The target is ribosome-binding factor A from Myxococcota.

Target sequence: MADVKRSTRVAESLREELASLVSLELGDPRLVGVIIARVDLTDDLRFAKIYIRIMQTTVTEEDQKRALEGLARASGFLRREVTTRLSLRAAPELRFLYDAGQDARQRVEELLHEIDTDQKKKK

Starting antibody Fv, numbered sequentially along each chain: VH: DVQLKQSGPGLVQPSQSLSITCTVSGFLNDKYLLHWVRQSPGKGLEWLGVILGSDRVYYNAAFISRLTISKDNSKSQVFFKMNSLQANDTGIYYCGRWSLDDFSMYWGQGTSVTVSS VL: DIQMTQTTSSLSASLGDRVTISCRASQDIYEALNWYQQKPDGTVKLLIYYADELASGVPSRFSGSGSGTDYSLTISNLEQEDIATYFCQQIFKKQLTFGGGTKLEIK

The predicted pose of the binder on its target:
């Protein structure tokens, strides 16, 4: 990866290690179906935004909150493990966020389509 | 109130299979997890496995070779089958429903299983 | 596997007492610990989840605390209905494990 920033390479490694820990090791039922979708890591490697999704047909705001609470409870373990596994000098701070972009954009597109259809029928 | 009704035989011969059906009444949705736990005089409580809303099952590693957990969502039933029972499998087998929303957990009254020679 | 130890297997107390039951994990479990009550008739109920969160419908005289490897359950005003065996369980790793239990009796 000759042209890729170090923070980008570390972010992908971080995503992979977090995905493994969450899916294979942690027993908290709130983490069931949680996917680590992407990681945005600062250039100094001190802060990471971890975007999650849930493998579920319909994902409510309550579902999102529950998953984020489970990750927050595990964050100390996750920070320690990824720091060790990636041989980092210091543990990055982890902030978990639900990746609502795909779900939200698709929902907005569906609503806009319904509005267009309704307006054409009225006319 | 949620009730978990367990059925299955109480007396099992050595090397035979144990089958228990857990039927969940009341409010059941796909956010519940169904655990199996047993309690024996010598070993206390042992977690045996859990089936998730996605039909994924996690087993206790000590039992995975002889235990199968499955479910039928349309009947609100969870099925427990354990093969090759021996005397040390004697105990009380519980199913439990764990809610992801509020962490409420209800256990069935248990199925007393005796493995006799 | 993470071993959960309740060193006190049996405990006697008087009505109205404050009672504390201990549980120790063989490694850090990051507060991922539940407490259960098993009544003499075999009925099992979740009391505390994640070390200190009171489960729905559980009286406020029950509380949990702890971190790292050391956890405790406290009953602040012991009542007759609290005669039971109390179990801790770690939910940190997928191979879930229970403590051996502490039987509580009223003098």
């Amino acid at each position: 990866m000759a042209d890729v920033k170090r923070s980008t390479r570390v972010a992908e490694s971080l995503r992979e290690e977090l995905a493994s820990l969450v899916s294979l090791e942690l027993g908290d039922p709130r983490l069931v179906g949680v996917i680590i979708a992407r990681v945005d890591l600062t250039d100094d490697l001190r802060f990471a935004k971890i975007y999650i999704r849930i493998m579920q047909t319909t994902v409510t705001e309550e579902d999102q909150k529950r998953a984020l609470e489970g990750l927050a409870r595990a964050s100390g373990f996750l920070r320690r493990e990824v720091t060790t596994r990636l041989s980092l000098r210091a543990a990055p701070e982890l902030r978990f966020l639900y990746d609502a972009g795909q779900d939200a954009r698709q929902r907005v597109e569906e609503l806009l389509h319904e509005i267009d259809t309704d307006q054409k029928k009225k006319k | 109130d949620v009730q978990l009704k367990q059925s299955g035989p109480g007396l099992v011969q050595p090397s035979q299979s144990l089958s228990i059906t857990c039927t969940v009444s009341g409010f059941l949705n796909d956010k519940y997890l169904l655990h199996w736990v047993r309690q024996s005089p010598g070993k206390g409580l042992e977690w045996l496995g859990v089936i998730l809303g996605s039909d994924r099952v996690y087993y206790n590693a000590a039992f995975i070779s002889r235990l199968t957990i499955s479910k039928d969502n349309s009947k609100s039933q969870v099925f427990f089958k354990m093969n090759s029972l021996q005397a040390n499998d004697t105990g009380i087998y519980y199913c439990g429903r764990w809610s992801l929303d509020d962490f409420s957990m209800y256990w069935g009254q248990g199925t007393s299983v005796t493995v006799s020679s | 596997d993470i071993q959960m130890t309740q060193t006190t297997s049996s405990l006697s107390a008087s009505l109205g007492d404050r009672v504390t039951i201990s549980c120790r994990a063989s490694q850090d479990i990051y507060e991922a610990l539940n407490w259960y009550q098993q009544k003499p008739d075999g009925t099992v109920k979740l009391l505390i989840y994640y070390a200190d969160e009171l489960a729905s419908g559980v009286p406020s005289r029950f509380s949990g605390s702890g971190s790292g490897t050391d956890y405790s359950l406290t009953i602040s005003n012991l009542e007759q209905e609290d005669i039971a065996t109390y179990f801790c369980q770690q939910i940190f790793k997928k191979q879930l494990t229970f403590g051996g239990g502490t039987k509580l009796e009223i003098k």

All structures and binding effects here are computed predictions, not measurements.

## Round 1: light-chain K94T

Lys94, in CDR-L3, rests against target Leu24 and shares a backbone hydrogen bond with Glu25. Does K94T give the target a stronger predicted partner than the starting design?

Result: No, a weaker one. The complex cannot be modelled reliably, leaving the cause unclear.

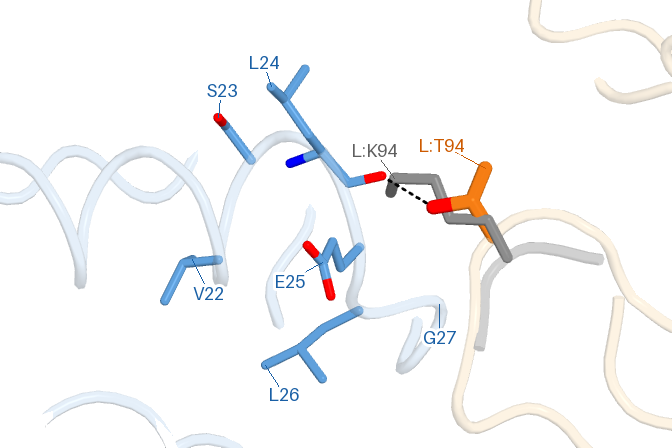
Light-chain K94T near target Leu24 and Glu25, with the old side chain gray, the new one orange and target residues blue. Throughout, dashed lines are the polar contacts of just the one model drawn; the discussion ignores those that don't recur across predictions.

## Round 2: light-chain K94V

The starting design remains the incumbent, with Lys94 against target Leu24 and Glu25. What is the predicted impact of K94V on binding?

Result: Negative, most likely. Again no dependable pose emerges. In this design, lysine's reach may help seat the loop.

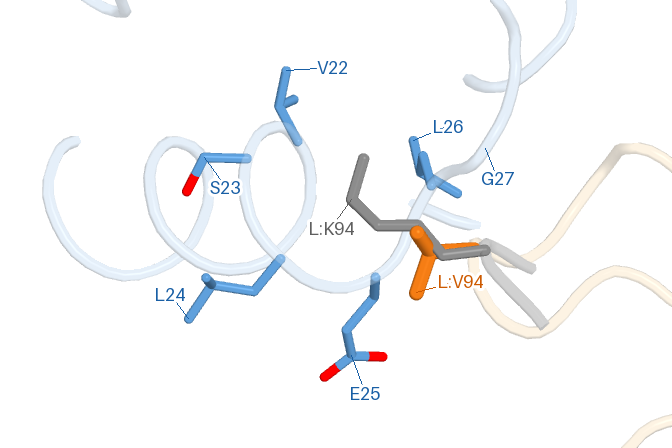
Light-chain K94V beside target Leu24, Glu25 and Leu26.

## Round 3: light-chain K93R

Neighboring Lys93 lies against target Glu25 and forms a salt bridge with it. Is predicted binding better after K93R, or not?

Result: Better, yes, and this becomes the incumbent. Arg93 keeps the bridge and reaches target Phe77, probably because its flat guanidinium group suits both an acid and an aromatic ring. Heavy-chain Arg56 and Tyr58 also gain bonds to target Asp116 and Ser23, respectively.

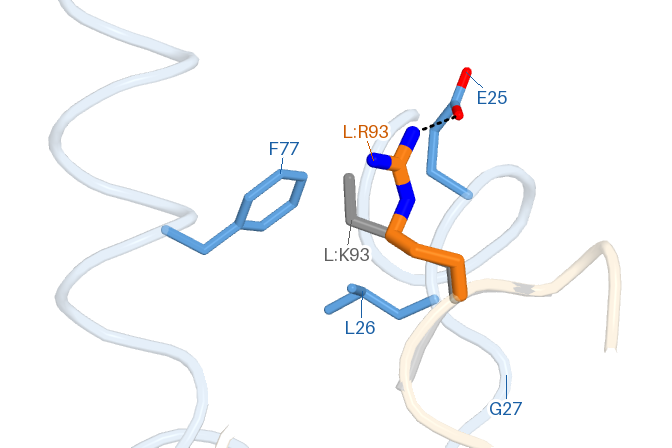
Light-chain K93R near target Glu25 and Phe77, with the old binder overlaid on the new pose.

## Round 4: light-chain K94T

With Arg93 in place, Lys94 runs along target Leu24 to Leu26 and hydrogen-bonds to the backbone of Ser23, Glu25 and Leu26. Does K94T now make a stronger predicted partner?

Result: No, a weaker one. The pose is uncertain, and the incumbent keeps lysine, which may be steadying this version of the interface.

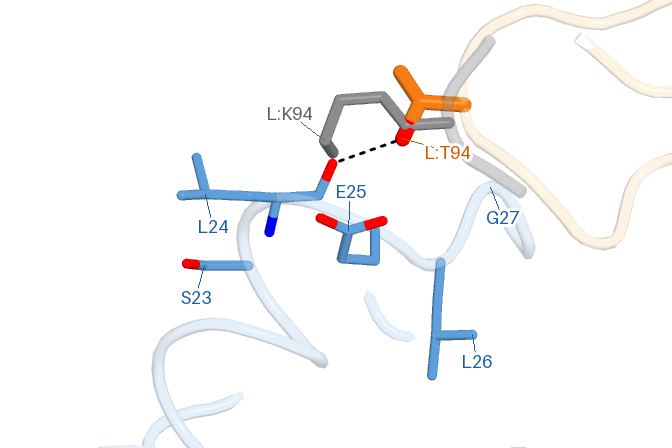
Light-chain K94T along target Ser23 to Gly27.

## Round 5: heavy-chain Y58T

Tyr58, in CDR-H2, touches target Ser23 and hydrogen-bonds to its backbone. How would you describe the predicted impact of Y58T?

Result: Negligible, most likely, so Tyr58 stays. Threonine makes no lasting contact, while light-chain Tyr50 gains a hydrogen bond to target Arg30. The Ser23 contact appears dispensable.

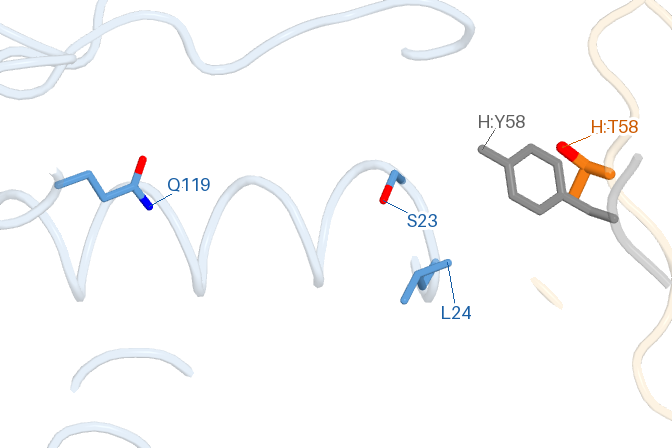
Heavy-chain Y58T near target Ser23 and Leu24.

## Round 6: light-chain F92Y

Phe92, in CDR-L3, nestles among target Leu26, Ala74 and Phe77, its backbone bonded to Gly27. Does F92Y improve predicted binding, or not?

Result: Not. It's far worse, and Phe92 stays. No trustworthy pose is found. The added hydroxyl may be hard to fit, or to satisfy, in this hydrophobic pocket.

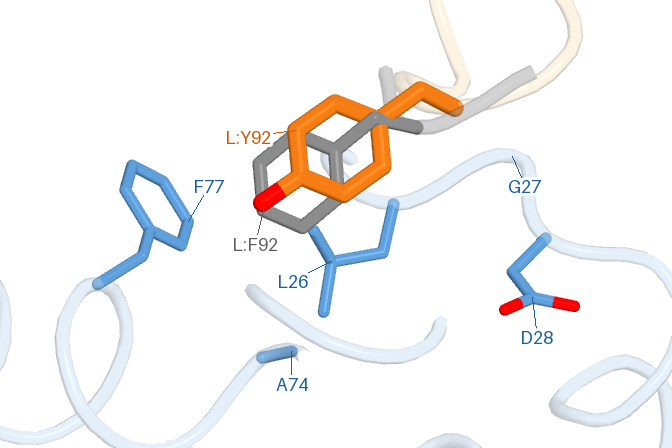
Light-chain F92Y among target Leu26, Ala74 and Phe77.

## Round 7: heavy-chain L100V

Leu100, in CDR-H3, covers target Pro29 and Val32, and its backbone hydrogen-bonds to Arg66. Is the L100V variant predicted to be a stronger partner?

Result: No, an equivalent one, so leucine remains. Valine keeps only the Pro29 contact, while light-chain Tyr50 picks up target Arg73, perhaps offsetting the losses.

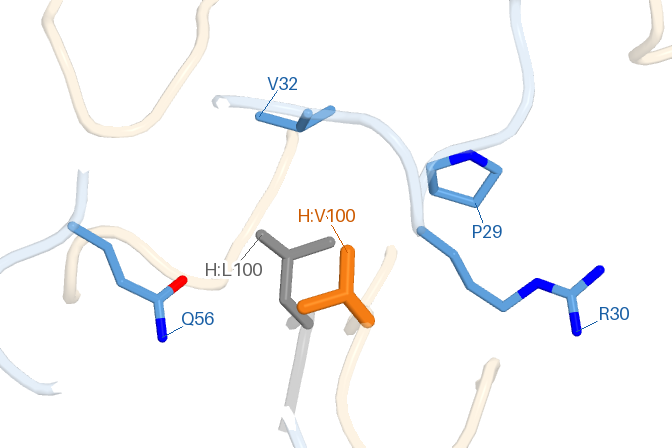
Heavy-chain L100V beside target Pro29 and Val32.

## Round 8: heavy-chain R56T

Arg56, in CDR-H2, leans on target Ile115 and pairs with Asp116. What impact is R56T expected to have on binding?

Result: Negligible, most likely, and the incumbent stands. Threonine has no persistent contact. The lost salt bridge, near the target's C-terminus, was probably worth little.

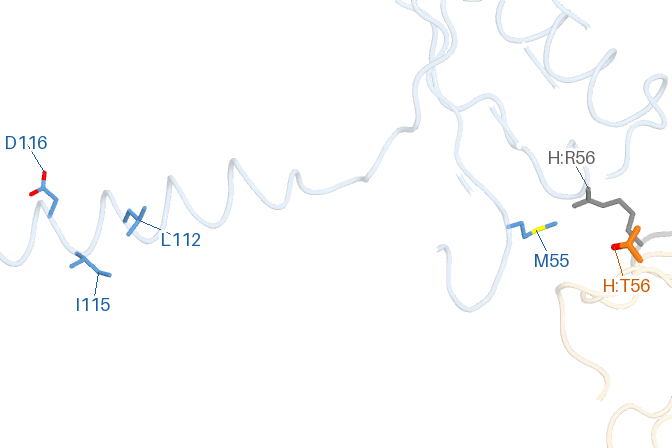
Heavy-chain R56T near target Ile115 and Asp116.

## Round 9: heavy-chain D30E

Asp30, in CDR-H1, touches target Gln56 and hydrogen-bonds to Thr57's backbone and side chain. Is binding predicted to be better after D30E?

Result: Better, yes, and Glu30 carries forward. It keeps those contacts and also settles against Thr57. The extra methylene plausibly lets the acid reach this target loop more comfortably.

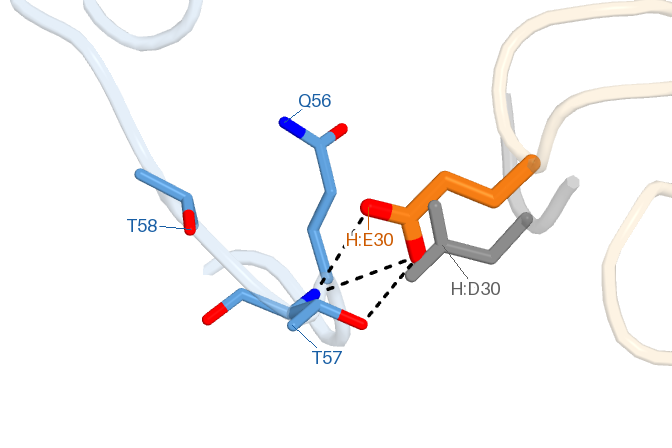
Heavy-chain D30E beside target Gln56, Thr57 and Thr58.

## Round 10: light-chain K94T

Lys94 still follows target Leu24 to Leu26, bonding to the backbone of Ser23, Glu25 and Leu26. With heavy-chain Glu30 present, does K94T give a stronger predicted partner?

Result: Yes, a stronger partner, and the new incumbent. Thr94 sits against target Glu25 and hydrogen-bonds to the backbone of Leu24, Glu25 and Leu26, a good use for a short hydroxyl side chain. Only heavy-chain D30E separates this from round 4. It may steady the pose enough for threonine to help, though the contacts don't establish that.

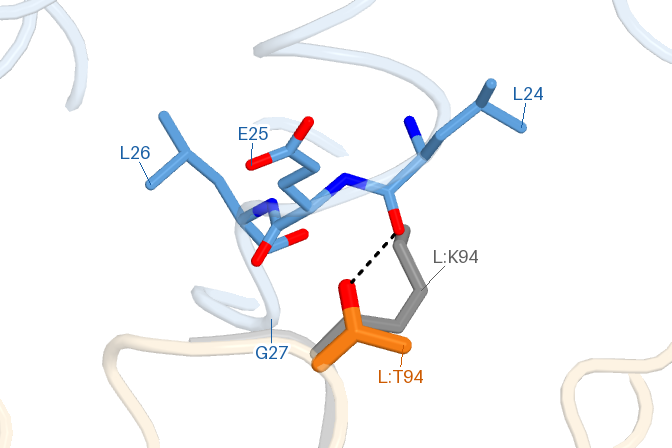
Light-chain K94T along target Leu24 to Gly27, with the old binder overlaid on the new pose.

## Round 11: light-chain F92M

Phe92 still fills the space between target Leu26, Ala74 and Phe77. How would you describe the predicted impact of F92M?

Result: Strongly negative, most likely, so Phe92 stays. Methionine keeps the backbone bond to target Gly27 and touches Phe77, but loses Leu26 and Ala74. With tyrosine also faring badly, the pocket seems to want a fully nonpolar ring.

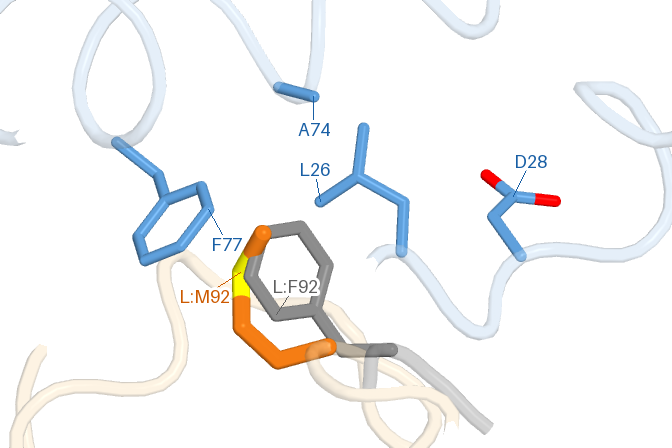
Light-chain F92M among target Leu26, Ala74 and Phe77.

## Round 12: heavy-chain W98Y

Trp98, in CDR-H3, presses against target Pro29. Is predicted binding better after W98Y, or not?

Result: Better, yes, and it becomes the incumbent. Tyrosine keeps the Pro29 contact, and heavy-chain Asp101 regains a salt bridge with target Arg66. A smaller side chain may let the loop settle more favorably.

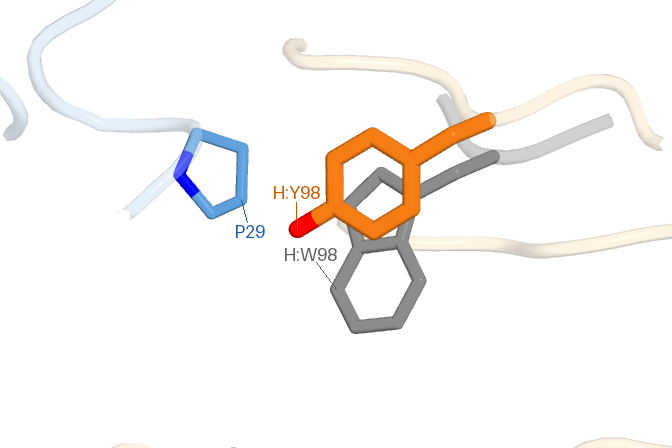
Heavy-chain W98Y beside target Pro29.

## Round 13: heavy-chain Y98M + light-chain L96R

Heavy-chain Tyr98 contacts target Pro29, while light-chain Leu96, in CDR-L3, only grazes Gly27. Does Y98M + L96R make a stronger predicted partner than the incumbent?

Result: Yes, a stronger partner, and both carry forward. Met98 still meets Pro29, which heavy-chain Phe103 now touches too, while heavy-chain Leu33 lets go. Arg96 lies against target Gly27 and hydrogen-bonds to its backbone. Either flexible packing or the new bond could help, and their contributions cannot be separated.

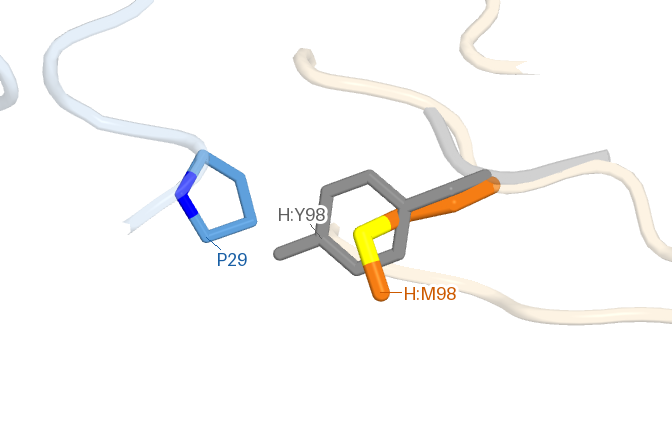
Heavy-chain Y98M, one of the paired substitutions, beside target Pro29.

## Round 14: heavy-chain F103R

Phe103, in CDR-H3, lies against target Pro29, Arg30 and Arg66. What is the expected impact of F103R on binding?

Result: Negative, most likely, so Phe103 stays. Arginine finds no stable contact, and heavy-chain Asp101 loses its backbone bond to Arg66. A positive charge probably sits poorly beside two target arginines, which an aromatic ring can accommodate.

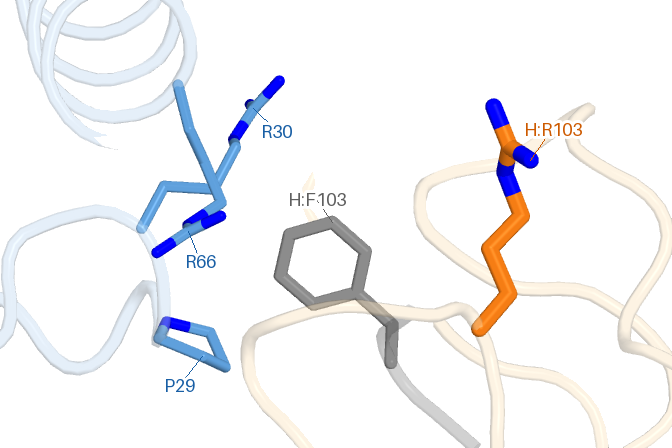
Heavy-chain F103R near target Pro29, Arg30 and Arg66.

## Round 15: heavy-chain L100I

Leu100 still touches target Pro29 and Val32, with a backbone bond to Arg66. Does predicted binding get better with L100I, or not?

Result: Not. It's worse, and leucine stays. Isoleucine keeps all these contacts, though heavy-chain Asp101 loses its backbone bond to Arg66. The contacts don't fully explain the drop, and branching near the backbone seems insufficient, since valine was tolerated earlier.

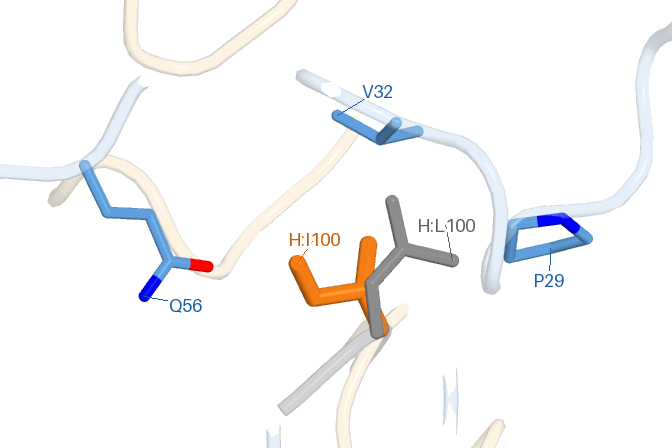
Heavy-chain L100I beside target Pro29 and Val32.

## Round 16: heavy-chain R56K

Arg56 now only brushes target Ser23 and Leu24. Would R56K give the target a stronger predicted partner?

Result: No, an equivalent one, and the incumbent stands. Lysine, like threonine, holds no consistent contact, suggesting that this position contributes little.

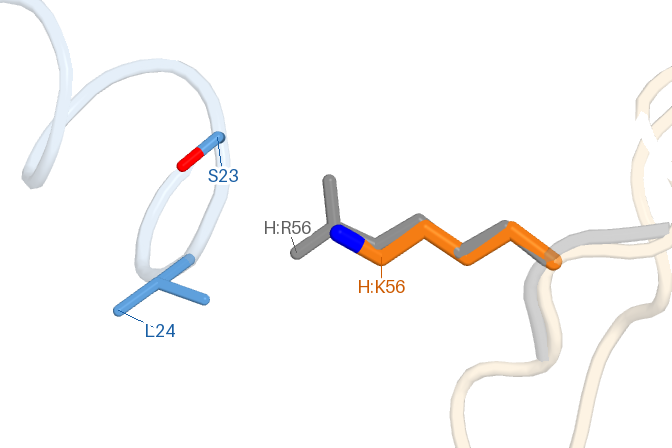
Heavy-chain R56K near target Ser23 and Leu24.

## What this target wants

The best design comes from round 13, carrying heavy-chain D30E + W98M and light-chain K93R + K94T + L96R. It has a confidently modelled interface and is predicted to bind far better than the start.

Final sequence: VH: DVQLKQSGPGLVQPSQSLSITCTVSGFLNEKYLLHWVRQSPGKGLEWLGVILGSDRVYYNAAFISRLTISKDNSKSQVFFKMNSLQANDTGIYYCGRMSLDDFSMYWGQGTSVTVSS VL: DIQMTQTTSSLSASLGDRVTISCRASQDIYEALNWYQQKPDGTVKLLIYYADELASGVPSRFSGSGSGTDYSLTISNLEQEDIATYFCQQIFRTQRTFGGGTKLEIK

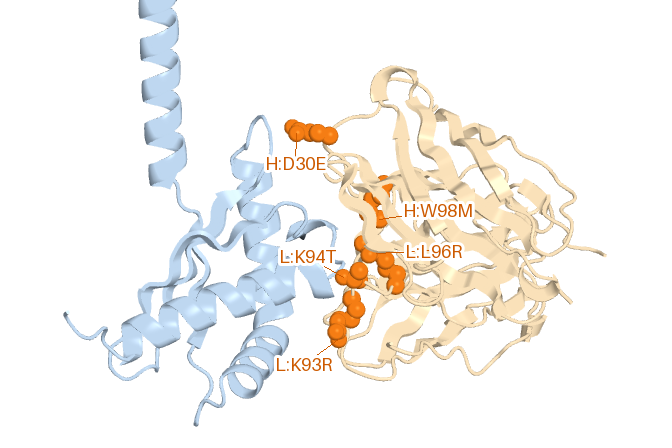
The final complex, with the target pale blue, the binder pale orange and side chains that differ from the start as orange spheres.

The predictions favor a CDR-L3 that follows the target's backbone from Leu24 to Asp28. Light-chain 92 needs phenylalanine for the pocket of target Leu26, Ala74 and Phe77. Arginine at light-chain 93 spans target Glu25 and Phe77, while light-chain Thr94 and Arg96 supply hydrogen bonds to the backbone. Thr94 helps only once heavy-chain Glu30 is present, and Arg96 is tested only alongside heavy-chain Met98.

On the heavy chain, the predictions favor nonpolar cover for target Pro29: something smaller than tryptophan at 98, leucine or valine at 100, and phenylalanine at 103. Glutamate at 30 suits target Thr57, and Asp101 complements target Arg66.

Avoid tyrosine or methionine at light-chain 92, isoleucine at heavy-chain 100 and arginine at heavy-chain 103. The substitutions tried at heavy-chain 56 and 58 make little predicted difference.